A nanobody interface with the FAD assembly factor SdhE

A phenylalanine near the C-terminus of the alphaproteobacterial FAD assembly factor SdhE presents a large aromatic ring from a loop rich in glycine, proline and alanine. This loop and the neighbouring helices form the site for a 115-residue nanobody.

Target sequence: MTDASRTPGSQSIPKGAARDSRRKKVLFRCWHRGMKEMDLLLGGFADAEIDSLDEKEMQELEHLLTAHDQDLYAWMTGRKPLPQEWDGPLYRRIIAYHEKAGPAGFSK

Starting nanobody: QLQLVESGGGLVQAGGSMRLSCAASRNTDLYFVGWHRQAPGKQRELVAKIFLTSTTYADSVKGRFTISRDNTKNTVYLQMNSLKVEDTAVYYCAAYDLDSGDTYWGQGTQVTVSS

Here is the predicted structure of the unmutated complex.
Amino acid sequence: MTDASRTPGSQSIPKGAARDSRRKKVLFRCWHRGMKEMDLLLGGFADAEIDSLDEKEMQELEHLLTAHDQDLYAWMTGRKPLPQEWDGPLYRRIIAYHEKAGPAGFSK
Amino acid sequence: QLQLVESGGGLVQAGGSMRLSCAASRNTDLYFVGWHRQAPGKQRELVAKIFLTSTTYADSVKGRFTISRDNTKNTVYLQMNSLKVEDTAVYYCAAYDLDSGDTYWGQGTQVTVSS
């Protein structure tokens, strides 16, 4: 009857809603890097968090996925300093996720 | 299969120091590693961990214990200073291997702190 909701480009997925095709594609790209370590680091994060990312975080993640895996791995592990142009809130959120969640094996 | 072998445990007087080592049996990246301990009659508890570049300690050991790693030697260390009788436990090394996606545990090394 009245117009559709005008909530502009929902930054995250409402509870119970189906995942949109953009998030499905990004999730697929996170798991299919071609480097096992990066699959686990990016895919593990995306499995847990992709539906809660807002628009800026989605854009930052999509940009981050254009970096070469060897560089991402070196930055995330501290082998190389993270360049300032890559140091954003989404990158820091990925690192914080891994610091917090941790592999389940440490509980047993 | 990755094996983790702890060493450096033994008997030490209260106030003393001890360094534990944990060697991995093959080359692996040690970016999710930690030390746990289990005292008699108690549940195993996290002592210290390094996840990527971030280090975390249990409150009971902060300022006294230091975890470190040397990826060129595939080894994780726990430096324990100002030891107390309550630090007496079996100490276990754990590592999550990004290559396999599995977590591995050592068999443990006994640390006994005498008063």

All structures and outcomes are computed, so each verdict reflects a predicted interface and not an experiment. Residues are numbered sequentially along each chain, not by an antibody scheme.

In the starting model, binder His36 and Ala94 lie against that phenylalanine, target Phe106. Binder Phe32 and Phe51 cover the region where the target helix bearing His98 and Glu99 runs into the loop, while binder Asp29 and Tyr31 meet target Tyr73. Each candidate carries substitutions in the best design so far and is compared with it.

(1) Asp29→Leu, in CDR1, is predicted to impair binding. The aspartate sits near the like-charged target Glu37 but hydrogen-bonds to target Tyr73, whereas leucine finds no lasting partner. Losing the polar contact probably costs more than relieving the repulsion gains, and Asp29 stays.

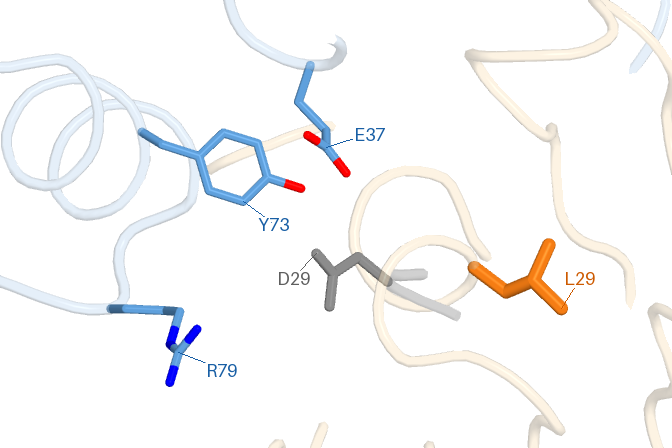
Asp29→Leu near target Glu37, Tyr73 and Arg79, with the old side chain gray, the new one orange and target residues blue. Only one of the repeated predictions is pictured each time, with dashes for its possible hydrogen bonds; the text goes by what most predictions agree on, which may be fewer bonds.

(2) Tyr31→Val/Phe51→Gln, in CDR1 and CDR2, is disfavored by the calculation. Valine still touches target Thr77 but loses Tyr73. Glutamine hydrogen-bonds to the backbone of target His98 and Glu99, giving up the ring's contacts with Gly102, Pro103 and Phe106. The new bonds apparently cannot replace the lost aromatic surface, though either substitution could be responsible.

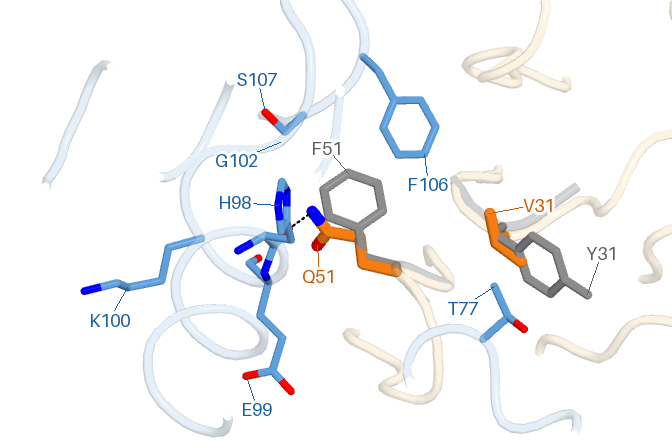
Tyr31→Val/Phe51→Gln with target Thr77, His98, Glu99 and Phe106.

(3) With Val33→Ile/Thr103→Ala, in CDR1 and CDR3, the modelled interface improves. Binder residue 33 only grazes target Phe106 in either form, and alanine drops the threonine's contact with target Gly105, so local contacts explain little. The nanobody shifts, however: its Leu30 reaches target Glu37 and Leu41, its Asp29 leaves target Glu37 and meets Thr77, and its Tyr31 releases target Tyr73 and Thr77. The gain may lie in this repositioning. Both substitutions are carried forward.

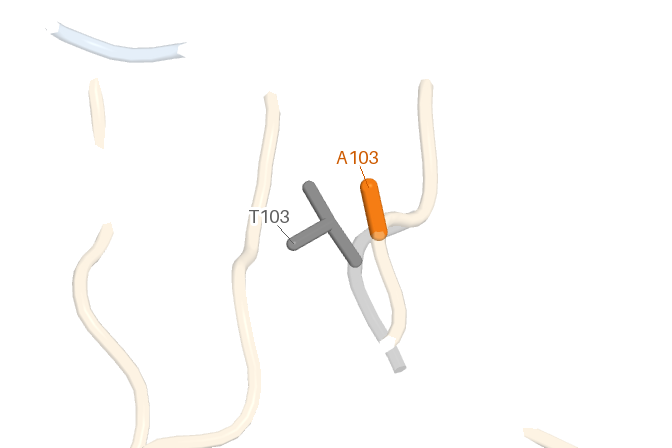
Thr103→Ala, with the old binder laid onto the new pose and no target residue close enough to draw.

(4) Phe51→Val is predicted to be deleterious. Valine keeps the ring's contact with target His98 and adds Glu99, but the nanobody moves again, and its Asp29 and Leu30 lose their newly acquired contacts. The small, branched side chain seems unable to hold the previous orientation, and Phe51 is retained.

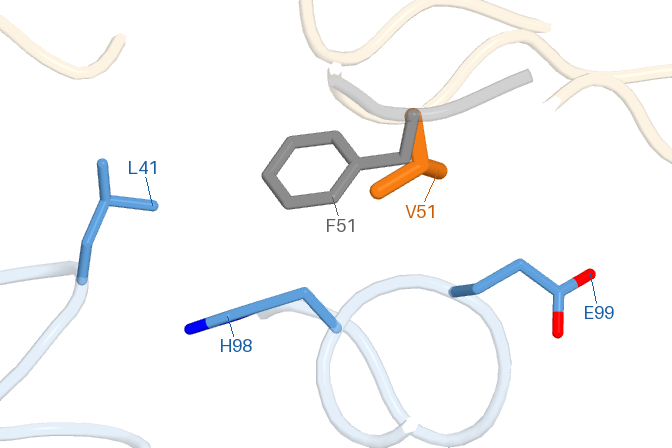
Phe51→Val beside target Leu41, His98 and Glu99.

(5) Tyr96→Arg, in CDR3, is predicted to be neutral. Both side chains rest on target Pro103 and Phe106, suggesting that arginine's long chain and flat guanidinium group can stand in for a ring. The substitution is not adopted.

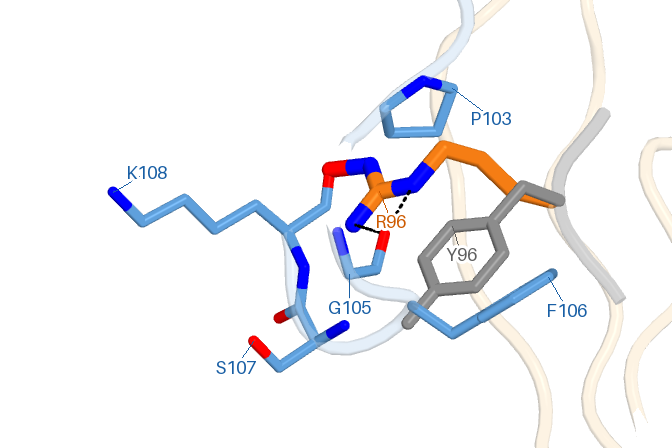
Tyr96→Arg beside target Pro103, Gly105 and Phe106.

(6) The calculation strongly disfavors Gly34→Lys/Leu98→Asn, in CDR1 and CDR3. Both original residues have only marginal contacts. Lysine now meets target Phe106 and hydrogen-bonds to the backbone there and at Lys108, while asparagine touches target Glu37 and Leu40. The pose changes, however, and binder Asp29 loses a salt bridge to target Arg79. The displacement plausibly outweighs the local gains.

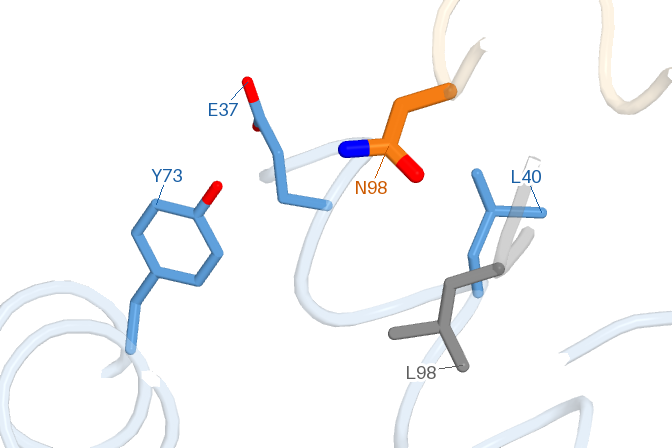
Leu98→Asn near target Glu37, Leu40 and Tyr73, with the old binder laid onto the new pose.

(7) Phe32→Trp/Ile33→Val, in CDR1, is predicted to be very harmful. Binder Phe32 had lain against target His98, Glu99, Gly102, Pro103 and Phe106, with binder Ile33 at the margin. The candidate cannot be placed reliably on the target, so there are no new contacts to interpret.

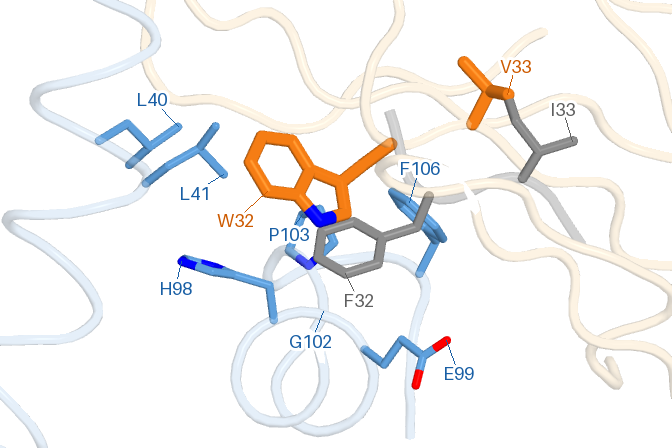
Phe32→Trp/Ile33→Val with target His98, Glu99, Pro103 and Phe106.

(8) Phe32→Trp alone is predicted to improve binding. The larger indole keeps the phenylalanine's partners and adds target Ala101, and the residue now hydrogen-bonds to the backbone of target His98 and Glu99. A helix end, with its unpaired carbonyls, plausibly suits a ring bearing a hydrogen-bond donor. This candidate differs from the preceding one only at binder position 33, so Ile33 matters alongside tryptophan, perhaps by supporting CDR1. Trp32 is carried forward.

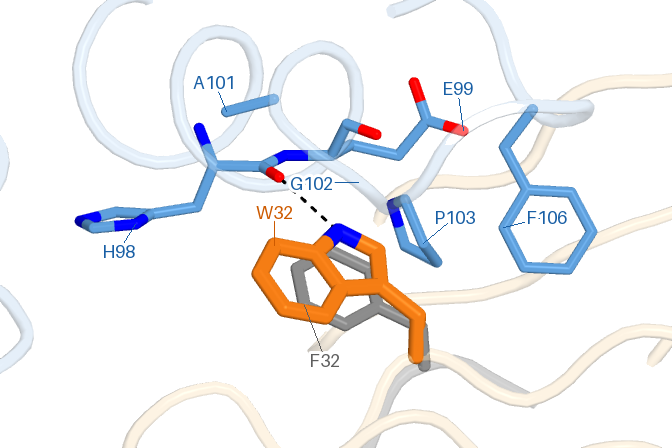
Phe32→Trp with target His98, Glu99, Ala101 and Phe106.

(9) Gly34→Tyr/Gly101→Arg, in CDR1 and CDR3, is favored by the calculation. Where glycine scarcely reached target Phe106, tyrosine covers both Phe106 and Pro103 and hydrogen-bonds to the proline's backbone. Binder His36 and Ala103 also gain contacts with target Phe106. Binder residue 101 has no persistent partner before or after, making tyrosine the likelier contributor, although its effect is not isolated. Both substitutions join the best design so far.

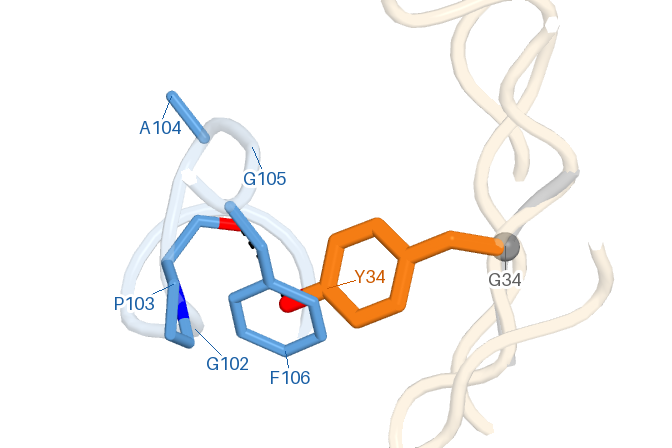
Gly34→Tyr beside the target loop from Gly102 to Phe106.

(10) Trp32→Tyr/Tyr34→Gly is predicted to be harmless, though no better. Removing binder Tyr34 uncovers target Pro103 and Phe106, but the new Tyr32 reaches both and keeps a hydrogen bond to the backbone of target His98. One ring appears able to take over much of the work of two. Trp32 and Tyr34 remain.

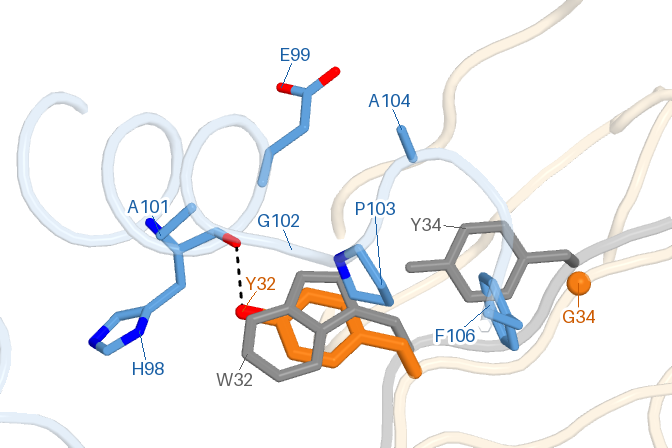
Trp32→Tyr/Tyr34→Gly with target His98, Glu99, Pro103 and Phe106.

(11) The modelled interface deteriorates sharply with Asn27→Thr/Phe51→Tyr, in CDR1 and CDR2. The asparagine had only brushed target Arg79, whereas the phenylalanine sat against target Leu41, His98 and Glu99. No dependable arrangement emerges for the candidate. The added hydroxyl is the more natural suspect, given its central position, but the effects cannot be separated.

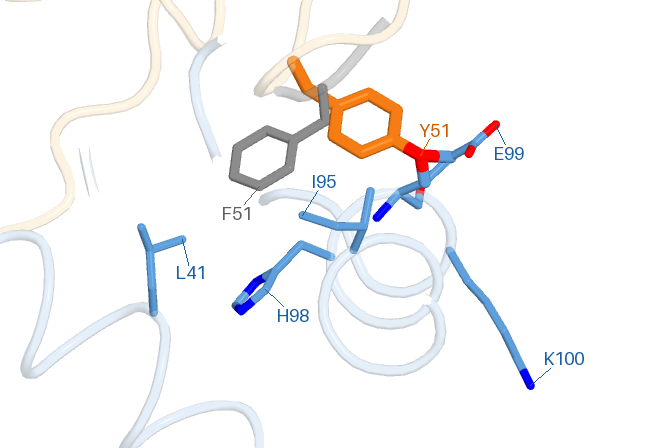
Phe51→Tyr among target Leu41, Ile95, His98 and Glu99.

(12) Leu30→Ile/Ser54→Leu, in CDR1 and CDR2, is predicted to impair binding severely. Isoleucine keeps target Glu37 but loses Leu41. Binder Leu54 adds target Ile95 to the serine's contact with Glu99, while that glutamate loses its backbone hydrogen bond to binder Trp32 and its contact with binder Phe51. Altered branching at position 30 or crowding at 54 could account for the result.

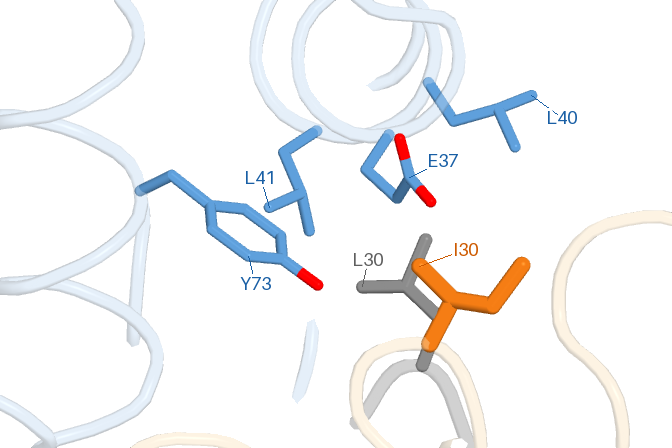
Leu30→Ile near target Glu37, Leu40, Leu41 and Tyr73.

(13) Tyr96→Leu/Leu98→Tyr, in CDR3, is neither favored nor disfavored by the calculation. Binder Leu96 preserves the contacts with target Pro103 and Phe106. Binder Tyr98 turns a glancing approach into contact and hydrogen bonding with target His98 and the Leu40 backbone. Losses elsewhere may cancel this gain, as binder Trp32 no longer rests on target His98 and binder His36 loses its bond to target Phe106. Neither substitution is kept.

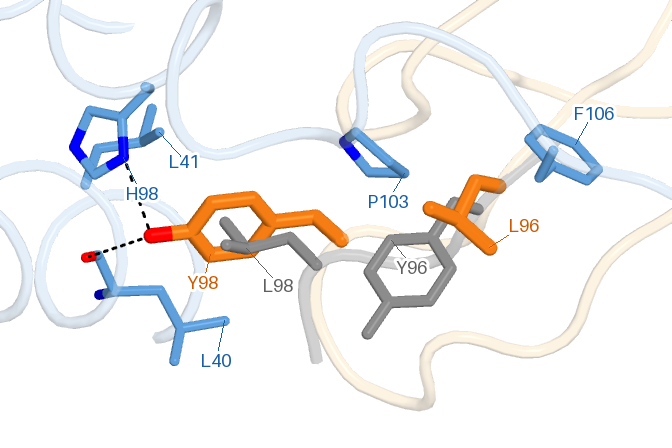
Tyr96→Leu/Leu98→Tyr with target Leu40, His98, Pro103 and Phe106.

(14) Phe51→Tyr/Ala94→Gly, in CDR2 and CDR3, is predicted to be highly deleterious. Tyrosine retains target His98 and Glu99 but loses Leu41. Without the alanine's methyl group, binder residue 94 hardly reaches target Phe106, and binder His36 lets go of it too. Two hydrophobic patches are disturbed, and either could explain the decline.

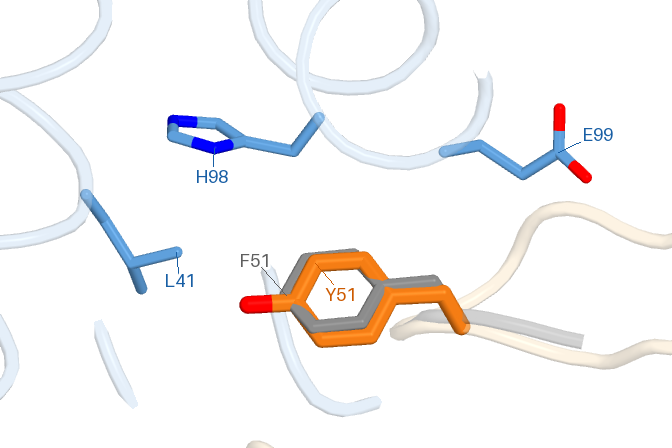
Phe51→Tyr beside target Leu41, His98 and Glu99.

(15) Tyr34→Ala/Leu52→Val, in CDR1 and CDR2, is strongly disfavored by the calculation. The first substitution removes the ring over target Pro103 and Phe106, and the second shortens a side chain spanning target Met76, Thr77 and Ile95. Lost nonpolar contact is a reasonable explanation, but the predicted complex is too uncertain to confirm it.

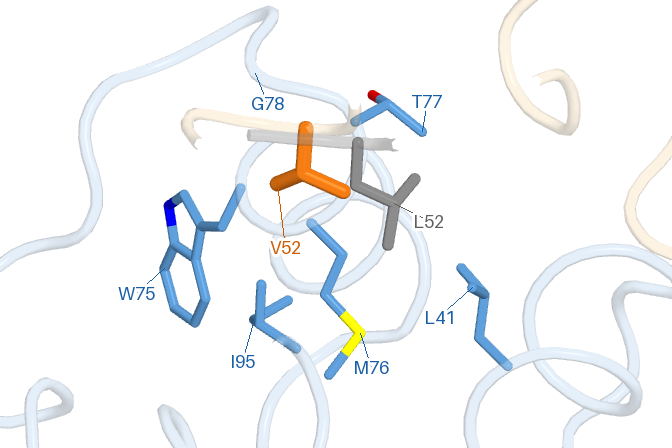
Leu52→Val near target Met76, Thr77 and Ile95.

(16) With Tyr34→Met/Leu52→Ile, the modelled interface deteriorates greatly. Methionine touches target Pro103 but loses the backbone hydrogen bond and Phe106. Isoleucine keeps target Met76 and Thr77 but misses Ile95, and binder Trp32 disengages from target Glu99. Hydrophobic character without the original shape seems insufficient at one or both positions.

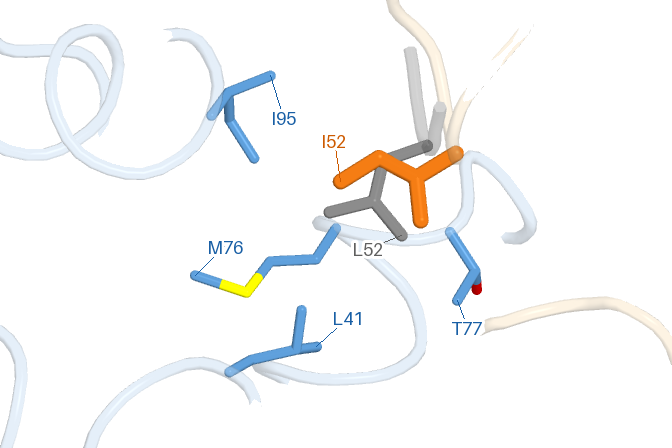
Leu52→Ile near target Leu41, Met76, Thr77 and Ile95.

(17) Phe51→Lys is predicted to be severely harmful. The ring had contacted target Leu41, His98 and Glu99, and with lysine the nanobody has no trustworthy placement. Although lysine could in principle pair with the glutamate, a flexible, charged chain is probably a poor replacement for a flat, nonpolar surface here.

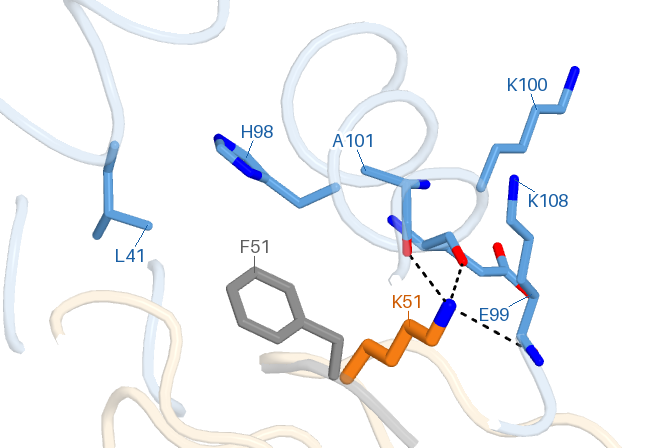
Phe51→Lys with target Leu41, His98, Glu99 and Lys100.

(18) Trp32→Phe/Ala103→Thr, which restores two starting residues, is disfavored by the calculation. Phenylalanine still touches target His98, Glu99 and Gly102 but lacks the backbone hydrogen bonds and the Ala101 contact. Threonine meets target Phe106 as alanine did, although binder Ala94 loses that contact. The result agrees with the predicted benefit of tryptophan in candidate 8, without excluding a cost from threonine.

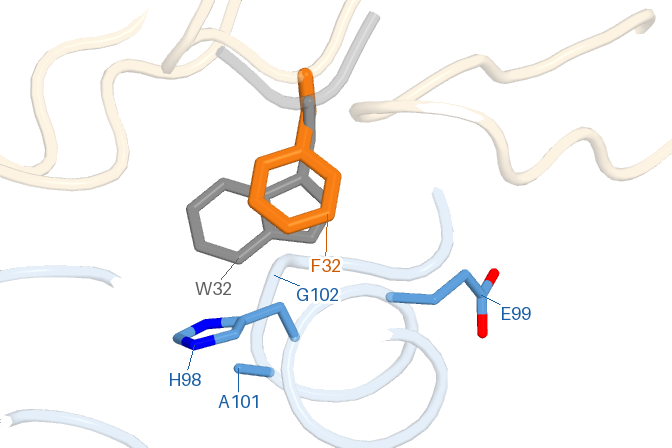
Trp32→Phe beside target His98, Glu99, Ala101 and Gly102.

The best design overall is candidate 9, which carries Phe32→Trp/Val33→Ile/Gly34→Tyr/Gly101→Arg/Thr103→Ala. Its interface is modelled with confidence and is predicted to be far better than that of the starting nanobody.

Final sequence: QLQLVESGGGLVQAGGSMRLSCAASRNTDLYWIYWHRQAPGKQRELVAKIFLTSTTYADSVKGRFTISRDNTKNTVYLQMNSLKVEDTAVYYCAAYDLDSRDAYWGQGTQVTVSS

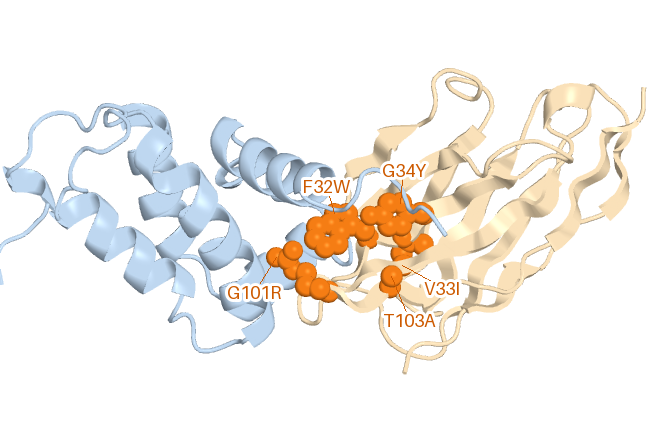
The final complex, with the target pale blue, the binder pale orange and side chains that differ from the start as orange spheres.

The predictions favor a binder that covers the target from His98 to Phe106 with aromatic residues able to hydrogen-bond to its backbone. Binder Trp32, accompanied by Ile33, serves the helix end and Tyr34 serves the loop, although Tyr32 with Gly34 does about as well. Binder His36, Ala94, Tyr96, Ala103 and Trp105 surround target Phe106, and position 96 tolerates arginine or, alongside Tyr98, leucine.

Against the helices, the favored side chains are nonpolar: binder Leu30 and Phe51 at target Leu41, and binder Leu52 between target Met76 and Ile95. Salt bridges complete the modelled interface, joining binder Asp29, Lys49 and Asp99 to target Arg79, Glu99 and Lys36, respectively.

The calculations argue most directly against valine or lysine at binder position 51, leucine at 29, and valine at 33 next to Trp32. Tyrosine or glutamine at 51 and β-branched residues at 30 or 52 are also suspect, though they appear only in paired substitutions. Added bulk and hydrogen bonds are favored when they extend coverage of the target's helix end and loop without unseating the contacts along the helices.